The target is a YlxR domain-containing protein from Halarsenatibacteraceae.

Target sequence: MSASPLEECAGCGDLRDEIELMRVVNNKGEVKVDPGSDLPGRGIYLCPQVKCLDLACEKNALKQELKVEITDELYESLVEEIKHG

Starting nanobody, numbered sequentially along the chain: EVQLVESGGGLVQAGGSLRLSCAASGRTISTSLVGWFRQAPGKERTFVARITGRGGSTYYADSVKGRFTISRDNAKNTVYLQMNSLKPEDTAIYYCAARTYSASTGYAVYWGQGTQVTVSS

Modelled complex:
């Protein structure tokens, strides 16, 4: 029996170990990637793939869970973080 | 990039102790989520323990809670797994993994090659 901190990708819905996912958090009004799982605030998890970001946007998961509007600037910044930062 | 090297595995009798090290090179893991995982022959990799970045918050699988302790030494860029009261069912290859982010490489997860732990009765 193993206990795993499985989290669901907000885009594709797959369950994966927390360490394999990108955590995105609204920290004090700023949306950030949280590689240490340290930041307080509302967070979601995504596979680090643009497809999964796009699916999450289609579902309004970022707006609903992070309580922020998804501007073109925010979207492009998340794409950059997925590709190479 | 980041290379992770596990060490400290070996053969130990039940009830014994081992301390595993996960030493990082290339980049600091001081702000990274770091986890230990293990894989017994013919089984899937399973979670053992993890430690968050700055906060140092720990979380353990139920099967090891109270016996294993994960810790971090940022001066040495190393994460440890202290394993006490070892049981034969702890026998596995132990892997560490670090979740990192930088402006130059973006989000990345690095895995070590693993270290064998064998607990004999």
């Amino acid at each position: 029996m193993s206990a795993s901190p499985l989290e669901e990708c907000a885009g594709c819905g797959d369950l994966r170990d927390e360490i394999e996912l990108m955590r995105v958090v609204n920290n004090k009004g700023e949306v950030k990637v949280d590689p240490g799982s340290d930041l307080p605030g509302r967070g979601i998890y995504l596979c680090p793939q643009v497809k999964c970001l796009d699916l999450a946007c289609e579902k309004n998961a970022l707006k609903q869970e992070l309580k922020v509007e998804i501007t073109d600037e925010l979207y492009e910044s998340l794409v950059e973080e997925i590709k190479h930062g | 990039e980041v290379q992770l090297v596990e060490s400290g595995g070996g053969l130990v009798q039940a009830g014994g102790s081992l301390r595993l090290s996960c030493a990082a090179s290339g980049r600091t893991i001081s702000t990274s989520l770091v986890g230990w995982f293990r894989q017994a022959p013919g089984k899937e990799r399973t979670f053992v323990a993890r430690i968050t970045g700055r906060g140092g918050s720990t979380y353990y699988a139920d099967s090891v809670k109270g016996r294993f302790t994960i810790s971090r030494d940022n001066a040495k860029n190393t994460v440890y797994l202290q394993m006490n009261s070892l049981k034969p069912e702890d026998t596995a290859i132990y892997y560490c993994a670090a979740r990192t982010y930088s402006a130059s490489t973006g989000y990345a997860v690095y895995w070590g090659q693993g270290t064998q732990v064998t607990v004999s009765s």

The structures and binding outcomes described here all come from computational prediction, and none has been measured.

The first step makes two swaps in the binder, Gly35Asn+Arg99Ile. Gly35, in CDR1, only grazes the target's Ile19. Arg99, in CDR3, hydrogen-bonds to the target's backbone at Glu18, Leu21, Asp34 and Pro35, bonds to Ser37, and rests against Ile19 and Pro35. The pair is predicted to impair binding severely, and the variant has no reliable placement on the target. Isoleucine cannot replace arginine's side-chain hydrogen bonds, which is a likely cause, although Asn35 may contribute. The starting design is kept.

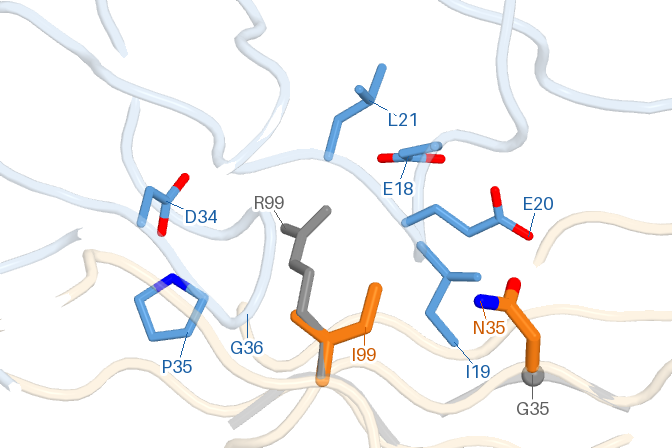
Arg99Ile and Gly35Asn laid onto the earlier pose near the target's Glu18, Ile19 and Pro35, with old side chains gray, new ones orange and target residues blue. Here and below, any dashes link polar atoms that lie close in one sampled model; the text follows the consensus of the predictions, so the two can differ.

The next step is Gly53Ala+Tyr101Ser. In CDR2, the backbone of Gly53 bonds to the target's Gly36 and Asp38, while in CDR3, Tyr101 lies against the target's Pro35 and Glu81 and hydrogen-bonds to the latter. Together the swaps are expected to enhance affinity, and this becomes the best design so far. Ala53 keeps the bond to Gly36 and now packs against it, and Ser101 retains both the Pro35 contact and the Glu81 bond. The binder's Thr31 gains a backbone bond with Gly36 and its Thr52 meets Ser37, although positions 53 and 55 release Asp38. A closer fit around the target's Gly36 loop may be responsible, but neither swap can be credited alone.

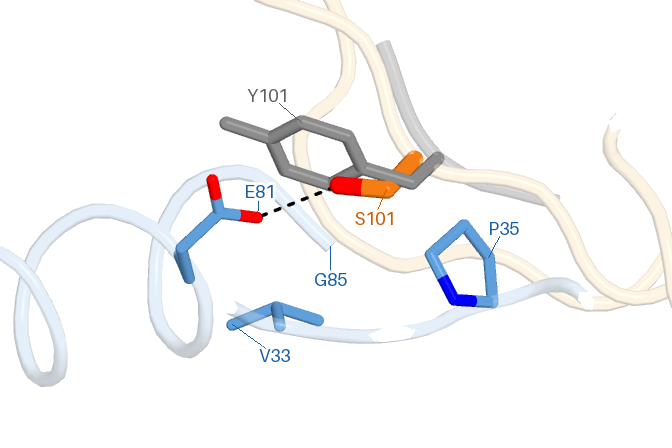
Tyr101Ser beside the target's Val33, Pro35, Glu81 and Gly85.

On this new background, Gly106Thr alters a CDR3 residue that brushes Glu81, His84 and Gly85 at the target's C-terminus. The swap is expected to hurt and is dropped. Threonine makes only glancing contacts, while the binder's Tyr107 loses its backbone bond with Glu81 and its Phe37 leaves the target's Asp17. A branched side chain may restrict a loop shape that glycine adopts easily.

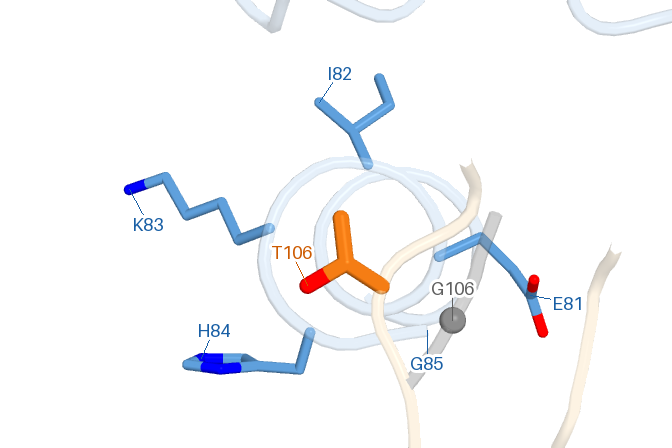
Gly106Thr near target residues Glu81 to Gly85.

Leu33Ile+Ser101Thr changes CDR1 and CDR3 together. Leu33 sits against the target's Glu18, Ile19, Gly36 and Ser37 and shares a backbone bond with Pro35, while Ser101 touches Pro35 and bonds to Glu81. The variant is inferior by the score and is set aside. Ile33 holds the backbone bond but no longer reaches Ile19 or Ser37, and Thr101 trades its partners for Gly85. The binder's Arg50 gains a salt bridge with Asp17, but its Thr105 loses a backbone bond with Gly85. Both new side chains branch close to the backbone, and either may fit less well.

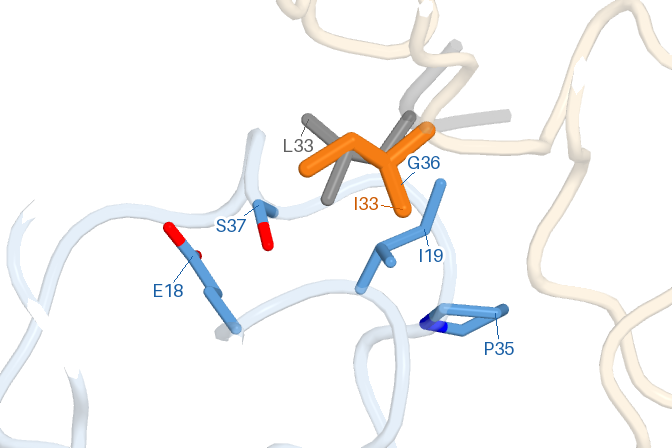
Leu33Ile among the target's Glu18, Ile19, Pro35, Gly36 and Ser37.

Ser32Asn+Gly35Phe replaces two small CDR1 residues, the first skimming the target's Pro35 and Gly36 and the second its Ile19. This combination is expected to reduce affinity and is not kept. Asn32 remains marginal. Phe35 does pack against Ile19, but the binder's Leu33 loses that same partner and its Phe37 loses Asp17. The added ring seems to displace existing contacts.

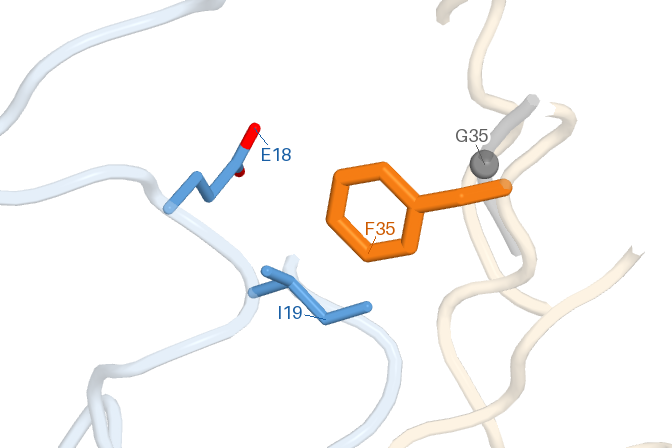
Gly35Phe next to the target's Glu18 and Ile19.

Ser32Phe+Gly35Phe puts aromatic rings at those same two lightly engaged positions. It is predicted to be very harmful, with no dependable bound structure, and is discarded. Since it differs from the preceding variant only at position 32, phenylalanine appears less acceptable there than asparagine, at least alongside Phe35.

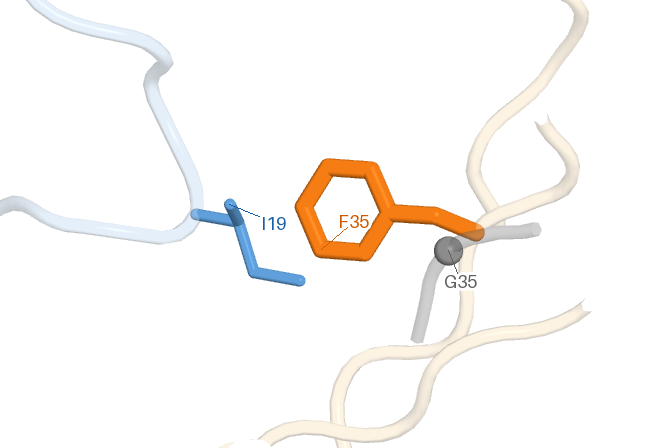
Gly35Phe with the target's Ile19.

Leu33Phe enlarges the binder side chain that meets the target's Glu18, Ile19, Gly36 and Ser37. The swap is predicted to impair binding, so leucine stays. Phenylalanine keeps all these partners and the backbone bond with Pro35, so the contacts do not explain the decline.

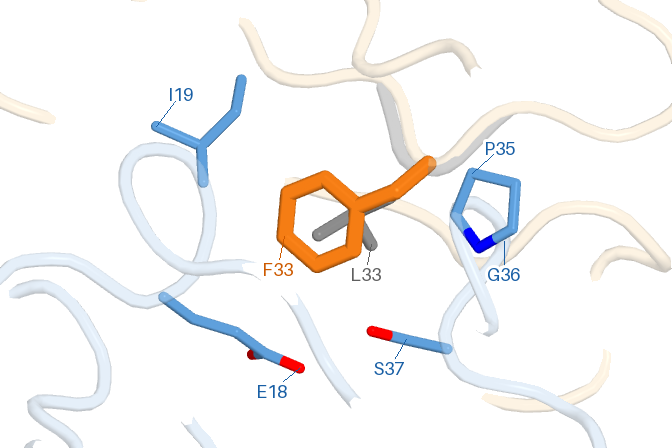
Leu33Phe facing the target's Glu18, Ile19, Gly36 and Ser37.

Leu33Ile+Arg99Tyr changes two binder residues that both touch the target's Ile19 and bond to the backbone of its Pro35. Affinity is expected to fall sharply, no convincing complex emerges, and neither swap is retained. An earlier variant carrying Ile33 still docked, which casts suspicion on Tyr99. Its single hydroxyl is unlikely to reproduce the spread of bonds made by arginine's guanidinium group.

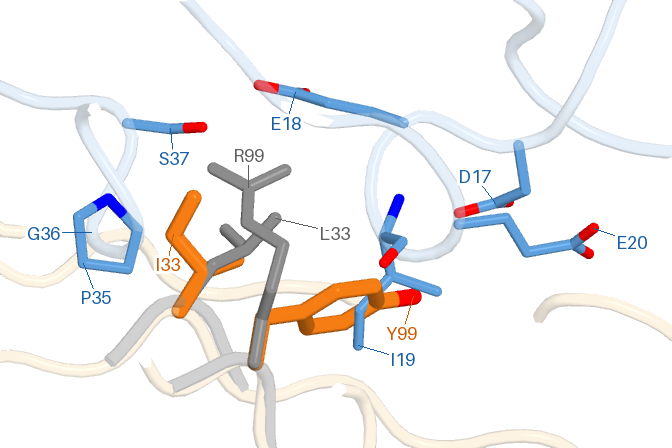
Arg99Tyr and Leu33Ile laid onto the earlier pose, with the target's Glu18, Ile19, Pro35 and Ser37.

In Gly35Arg+Tyr107Trp, the glycine beside the target's Ile19 changes along with a well-connected CDR3 residue. Tyr107 lies against the target's Leu21, Met22 and Pro48, bonds to the backbone of Ile19 and Leu21, and pairs its own backbone with that of Glu81. The pair is expected to hurt badly and is rejected, with no trustworthy pose. Tryptophan is larger than tyrosine and lacks its hydroxyl, while arginine brings bulk and charge to a site that had neither. Either could be disruptive.

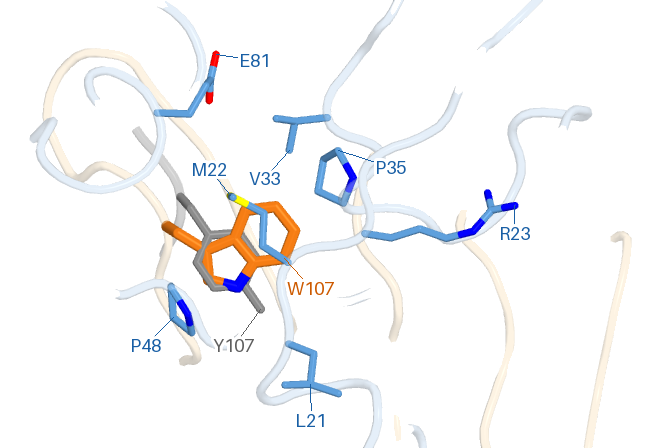
Tyr107Trp near the target's Leu21, Met22, Pro48 and Glu81.

Ala97Thr+Tyr107Arg lies wholly in CDR3, where Ala97 has only a faint contact with the target's Ile19 and Tyr107 occupies the patch around Met22 and Pro48. By the score this variant is far inferior, and it is dropped. Its position on the target is unresolved. A charged group probably suits this largely nonpolar patch poorly, though the effect of Thr97 cannot be separated.

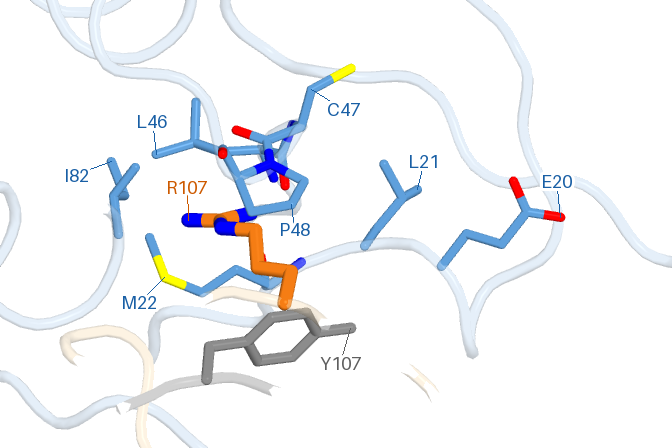
Tyr107Arg laid onto the earlier pose beside the target's Leu21, Met22, Pro48 and Ile82.

The following step, Leu33Arg+Ala108Asn, replaces the leucine resting on the target's Glu18 and Ile19 and a CDR3 alanine with no lasting target contact. It is predicted to impair binding greatly, gives no credible docking arrangement, and is not adopted. Arg33 is the likelier cause because it alters a direct contact, but Asn108 could affect the loop's shape.

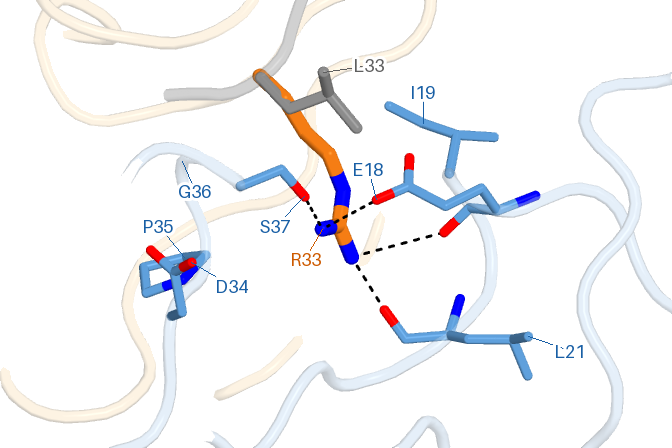
Leu33Arg with the target's Glu18, Ile19, Pro35 and Gly36.

Thr52Ser removes a methyl group from a CDR2 residue that leans on the target's Ser37. The swap is predicted to be harmless but offers no clear gain, so the best design so far keeps threonine. Ser52 gives up the Ser37 packing and hydrogen-bonds to Asp38, as does the backbone of the binder's Ala53. The lost and gained interactions may roughly cancel.

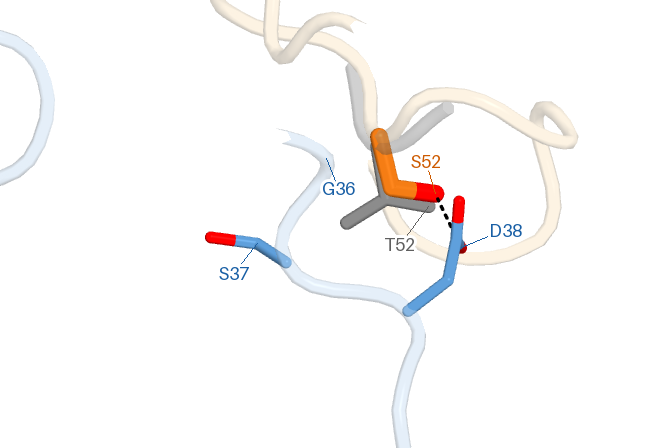
Thr52Ser beside the target's Gly36, Ser37 and Asp38.

Leu33Val+Tyr107Lys alters the binder's contacts with both the target's Glu18–Ile19 surface and its Met22–Pro48 patch. A large reduction in affinity is expected, and the variant, which finds no settled position, is abandoned. Valine has less reach than leucine, and lysine puts a flexible, charged chain in place of a flat ring. Both changes could weaken nonpolar packing.

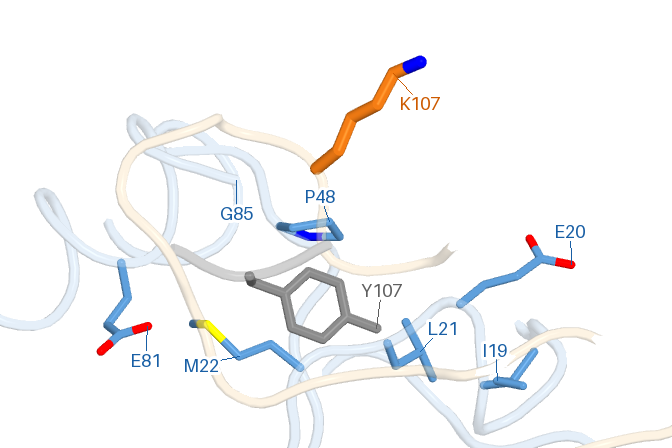
Tyr107Lys laid onto the earlier pose near the target's Leu21, Met22, Pro48 and Glu81.

Thr52Asn+Val109Ala combines a swap at the CDR2 residue touching the target's Ser37 with one at a CDR3 valine that scarcely reaches Ile19. The pair is predicted to improve binding, and both swaps join the best design so far. Asn52 keeps the Ser37 packing and adds a hydrogen bond to that residue's backbone. Ala109, though smaller, now packs on Ile19, which suggests that the loop settles closer. The binder's Tyr107 gains a backbone bond with Ile82, while its Ser101 lets go of Pro35 and Glu81 and its Thr105 of Gly85. The benefit could come from either swap or both.

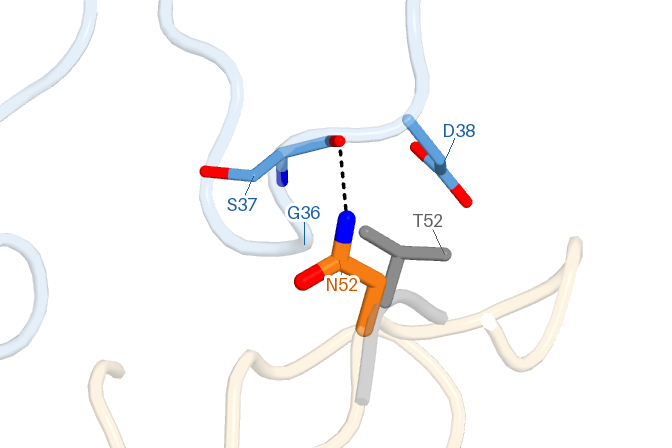
Thr52Asn against the target's Gly36, Ser37 and Asp38.

Arg50Lys+Gly55Leu is made in CDR2 of the updated design. Arg50 packs on the target's Pro5 and forms a salt bridge with Glu18, whereas Gly55 has no regular partner. This step is predicted to be strongly harmful and is not carried forward. Lys50 preserves the salt bridge but loses Pro5, and Leu55 meets Asp38. The binder's Asn52 shifts its bonding from Ser37 to Gly36 and Asp38, and its Ala103 gains a backbone bond with His84. However, the binder's Thr31 and Ala53 both lose their backbone bonds with Gly36. That disruption may outweigh the gains, whichever swap causes it.

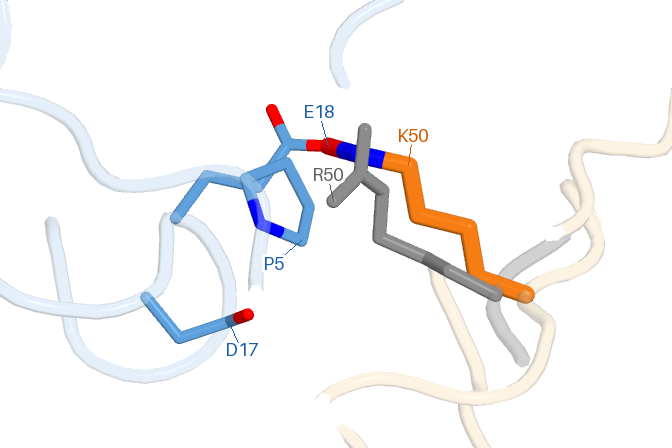
Arg50Lys with the target's Pro5, Asp17 and Glu18.

Ser101Glu changes a CDR3 residue that now rests on the target's Gly85. The swap is expected to reduce affinity substantially, and serine is retained. Glutamate still touches Gly85, but its negative charge lies close to that of the target's Glu81, making repulsion the likely explanation.

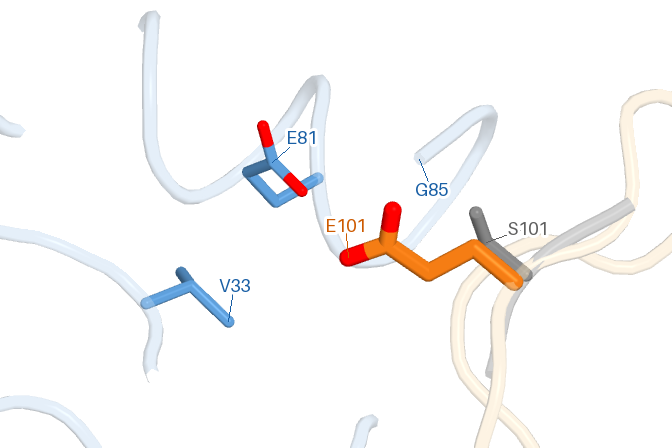
Ser101Glu near the target's Val33, Glu81 and Gly85.

Leu33Arg is then made alone, at a position that in this design contacts the target's Glu18, Ile19 and Gly36 and bonds to Pro35. It is expected to hurt severely and is rejected. No reliable complex is obtained, so in this background Arg33 is enough to upset the modelled interface. Despite the nearby acidic Glu18, the site seems to need a compact nonpolar side chain.

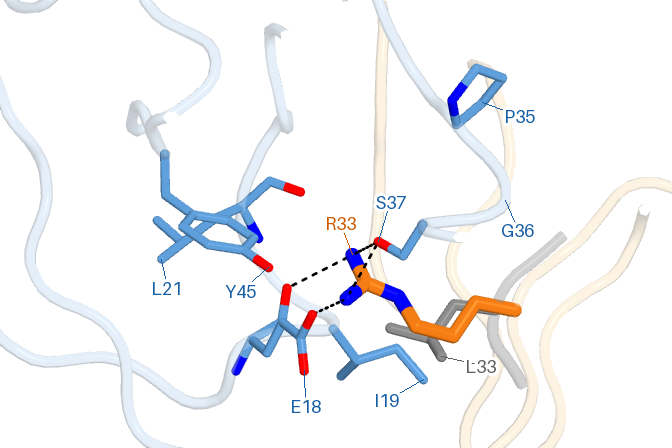
Leu33Arg among the target's Glu18, Ile19, Pro35, Gly36 and Tyr45.

Gly56Ser adds a small polar side chain to a CDR2 position with no persistent target contact. It is predicted to be helpful and enters the best design so far. Ser56 itself stays clear of the target, but its neighbours close on the target's Asp38: Asn52 bonds to it instead of the Ser37 backbone, Ala53 adds a backbone bond, and Arg54 packs against it. The effect is probably indirect, with serine favoring a loop shape that presents these residues well.

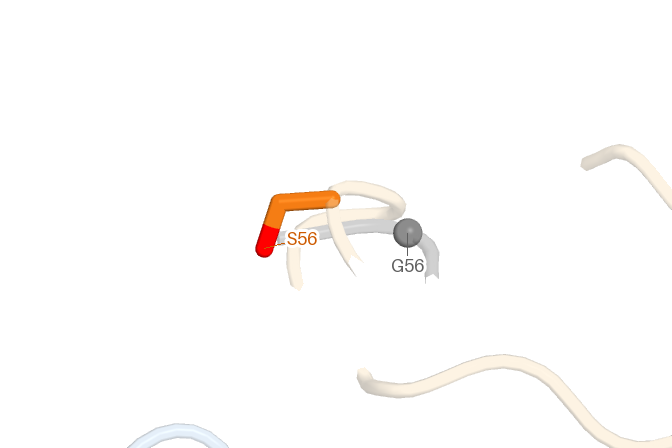
Gly56Ser, with no target residue close enough to be drawn.

Ser32Leu+Leu33Ile changes adjacent CDR1 residues, the serine lightly touching the target's Pro35 and Gly36 and the leucine lying on Glu18, Ile19 and Gly36. The result is markedly inferior by the score, lacks a convincing pose, and is dropped. Bulk at position 32 may crowd the target's loop and compound a poorer fit at position 33, although neither swap is tested alone.

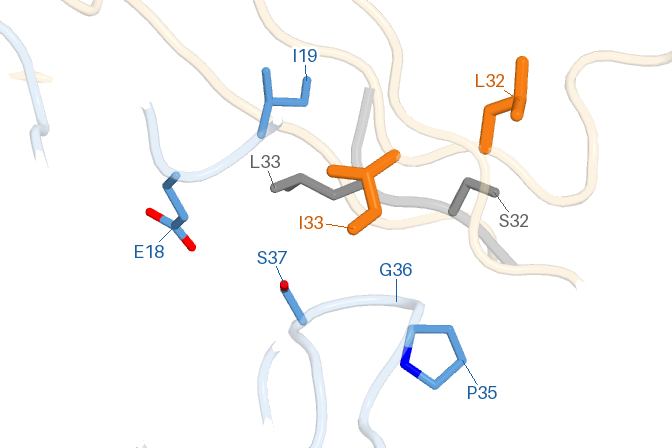
Leu33Ile and Ser32Leu beside the target's Glu18, Ile19, Pro35 and Gly36.

The best design overall carries Thr52Asn+Gly53Ala+Gly56Ser+Tyr101Ser+Val109Ala. It is predicted to bind far better than the starting nanobody, though confidence in its modelled interface is only moderate.

Final sequence: EVQLVESGGGLVQAGGSLRLSCAASGRTISTSLVGWFRQAPGKERTFVARINARGSSTYYADSVKGRFTISRDNAKNTVYLQMNSLKPEDTAIYYCAARTSSASTGYAAYWGQGTQVTVSS

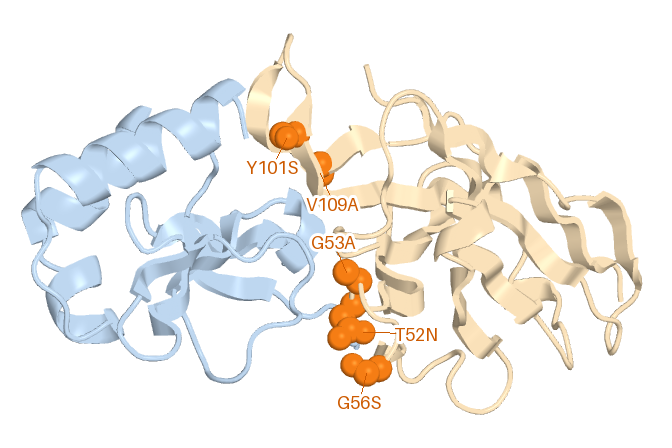
The final complex, with the target pale blue, the binder pale orange and the side chains that differ from the start as orange spheres.

Against this target, the predictions favor a binder that grips both the Glu18–Ile19 surface and the loop from Asp34 to Asp38. The binder's Arg99 links these regions through backbone-directed hydrogen bonds and a salt bridge with Glu18, while its Leu33 supplies nonpolar packing that no tested replacement matches. Its Tyr107 covers the target's Met22, Val33, Pro35, Pro48 and Ile82. Every variant changing Arg99 or Tyr107 fares much worse, though always with a second swap present. The binder's Arg50 pairs with Glu18 and joins Phe47 and Tyr59 against the target's Pro5, and its Phe37 and Ala109 meet Ile19.

Around the target's Gly36 and Asp38, the predictions favor backbone bonds from the binder's Thr31 and Ala53, a hydrogen-bonding side chain such as Asn52, and the positive charge of Arg54, with Ser56 apparently supporting the loop. They argue against a positive charge at binder position 33, a negative charge at 101 near the target's Glu81, and threonine in place of Gly106. With less certainty, they also disfavor added bulk at positions 32 and 35, where the binder's small residues seem to leave room for the main contacts to form.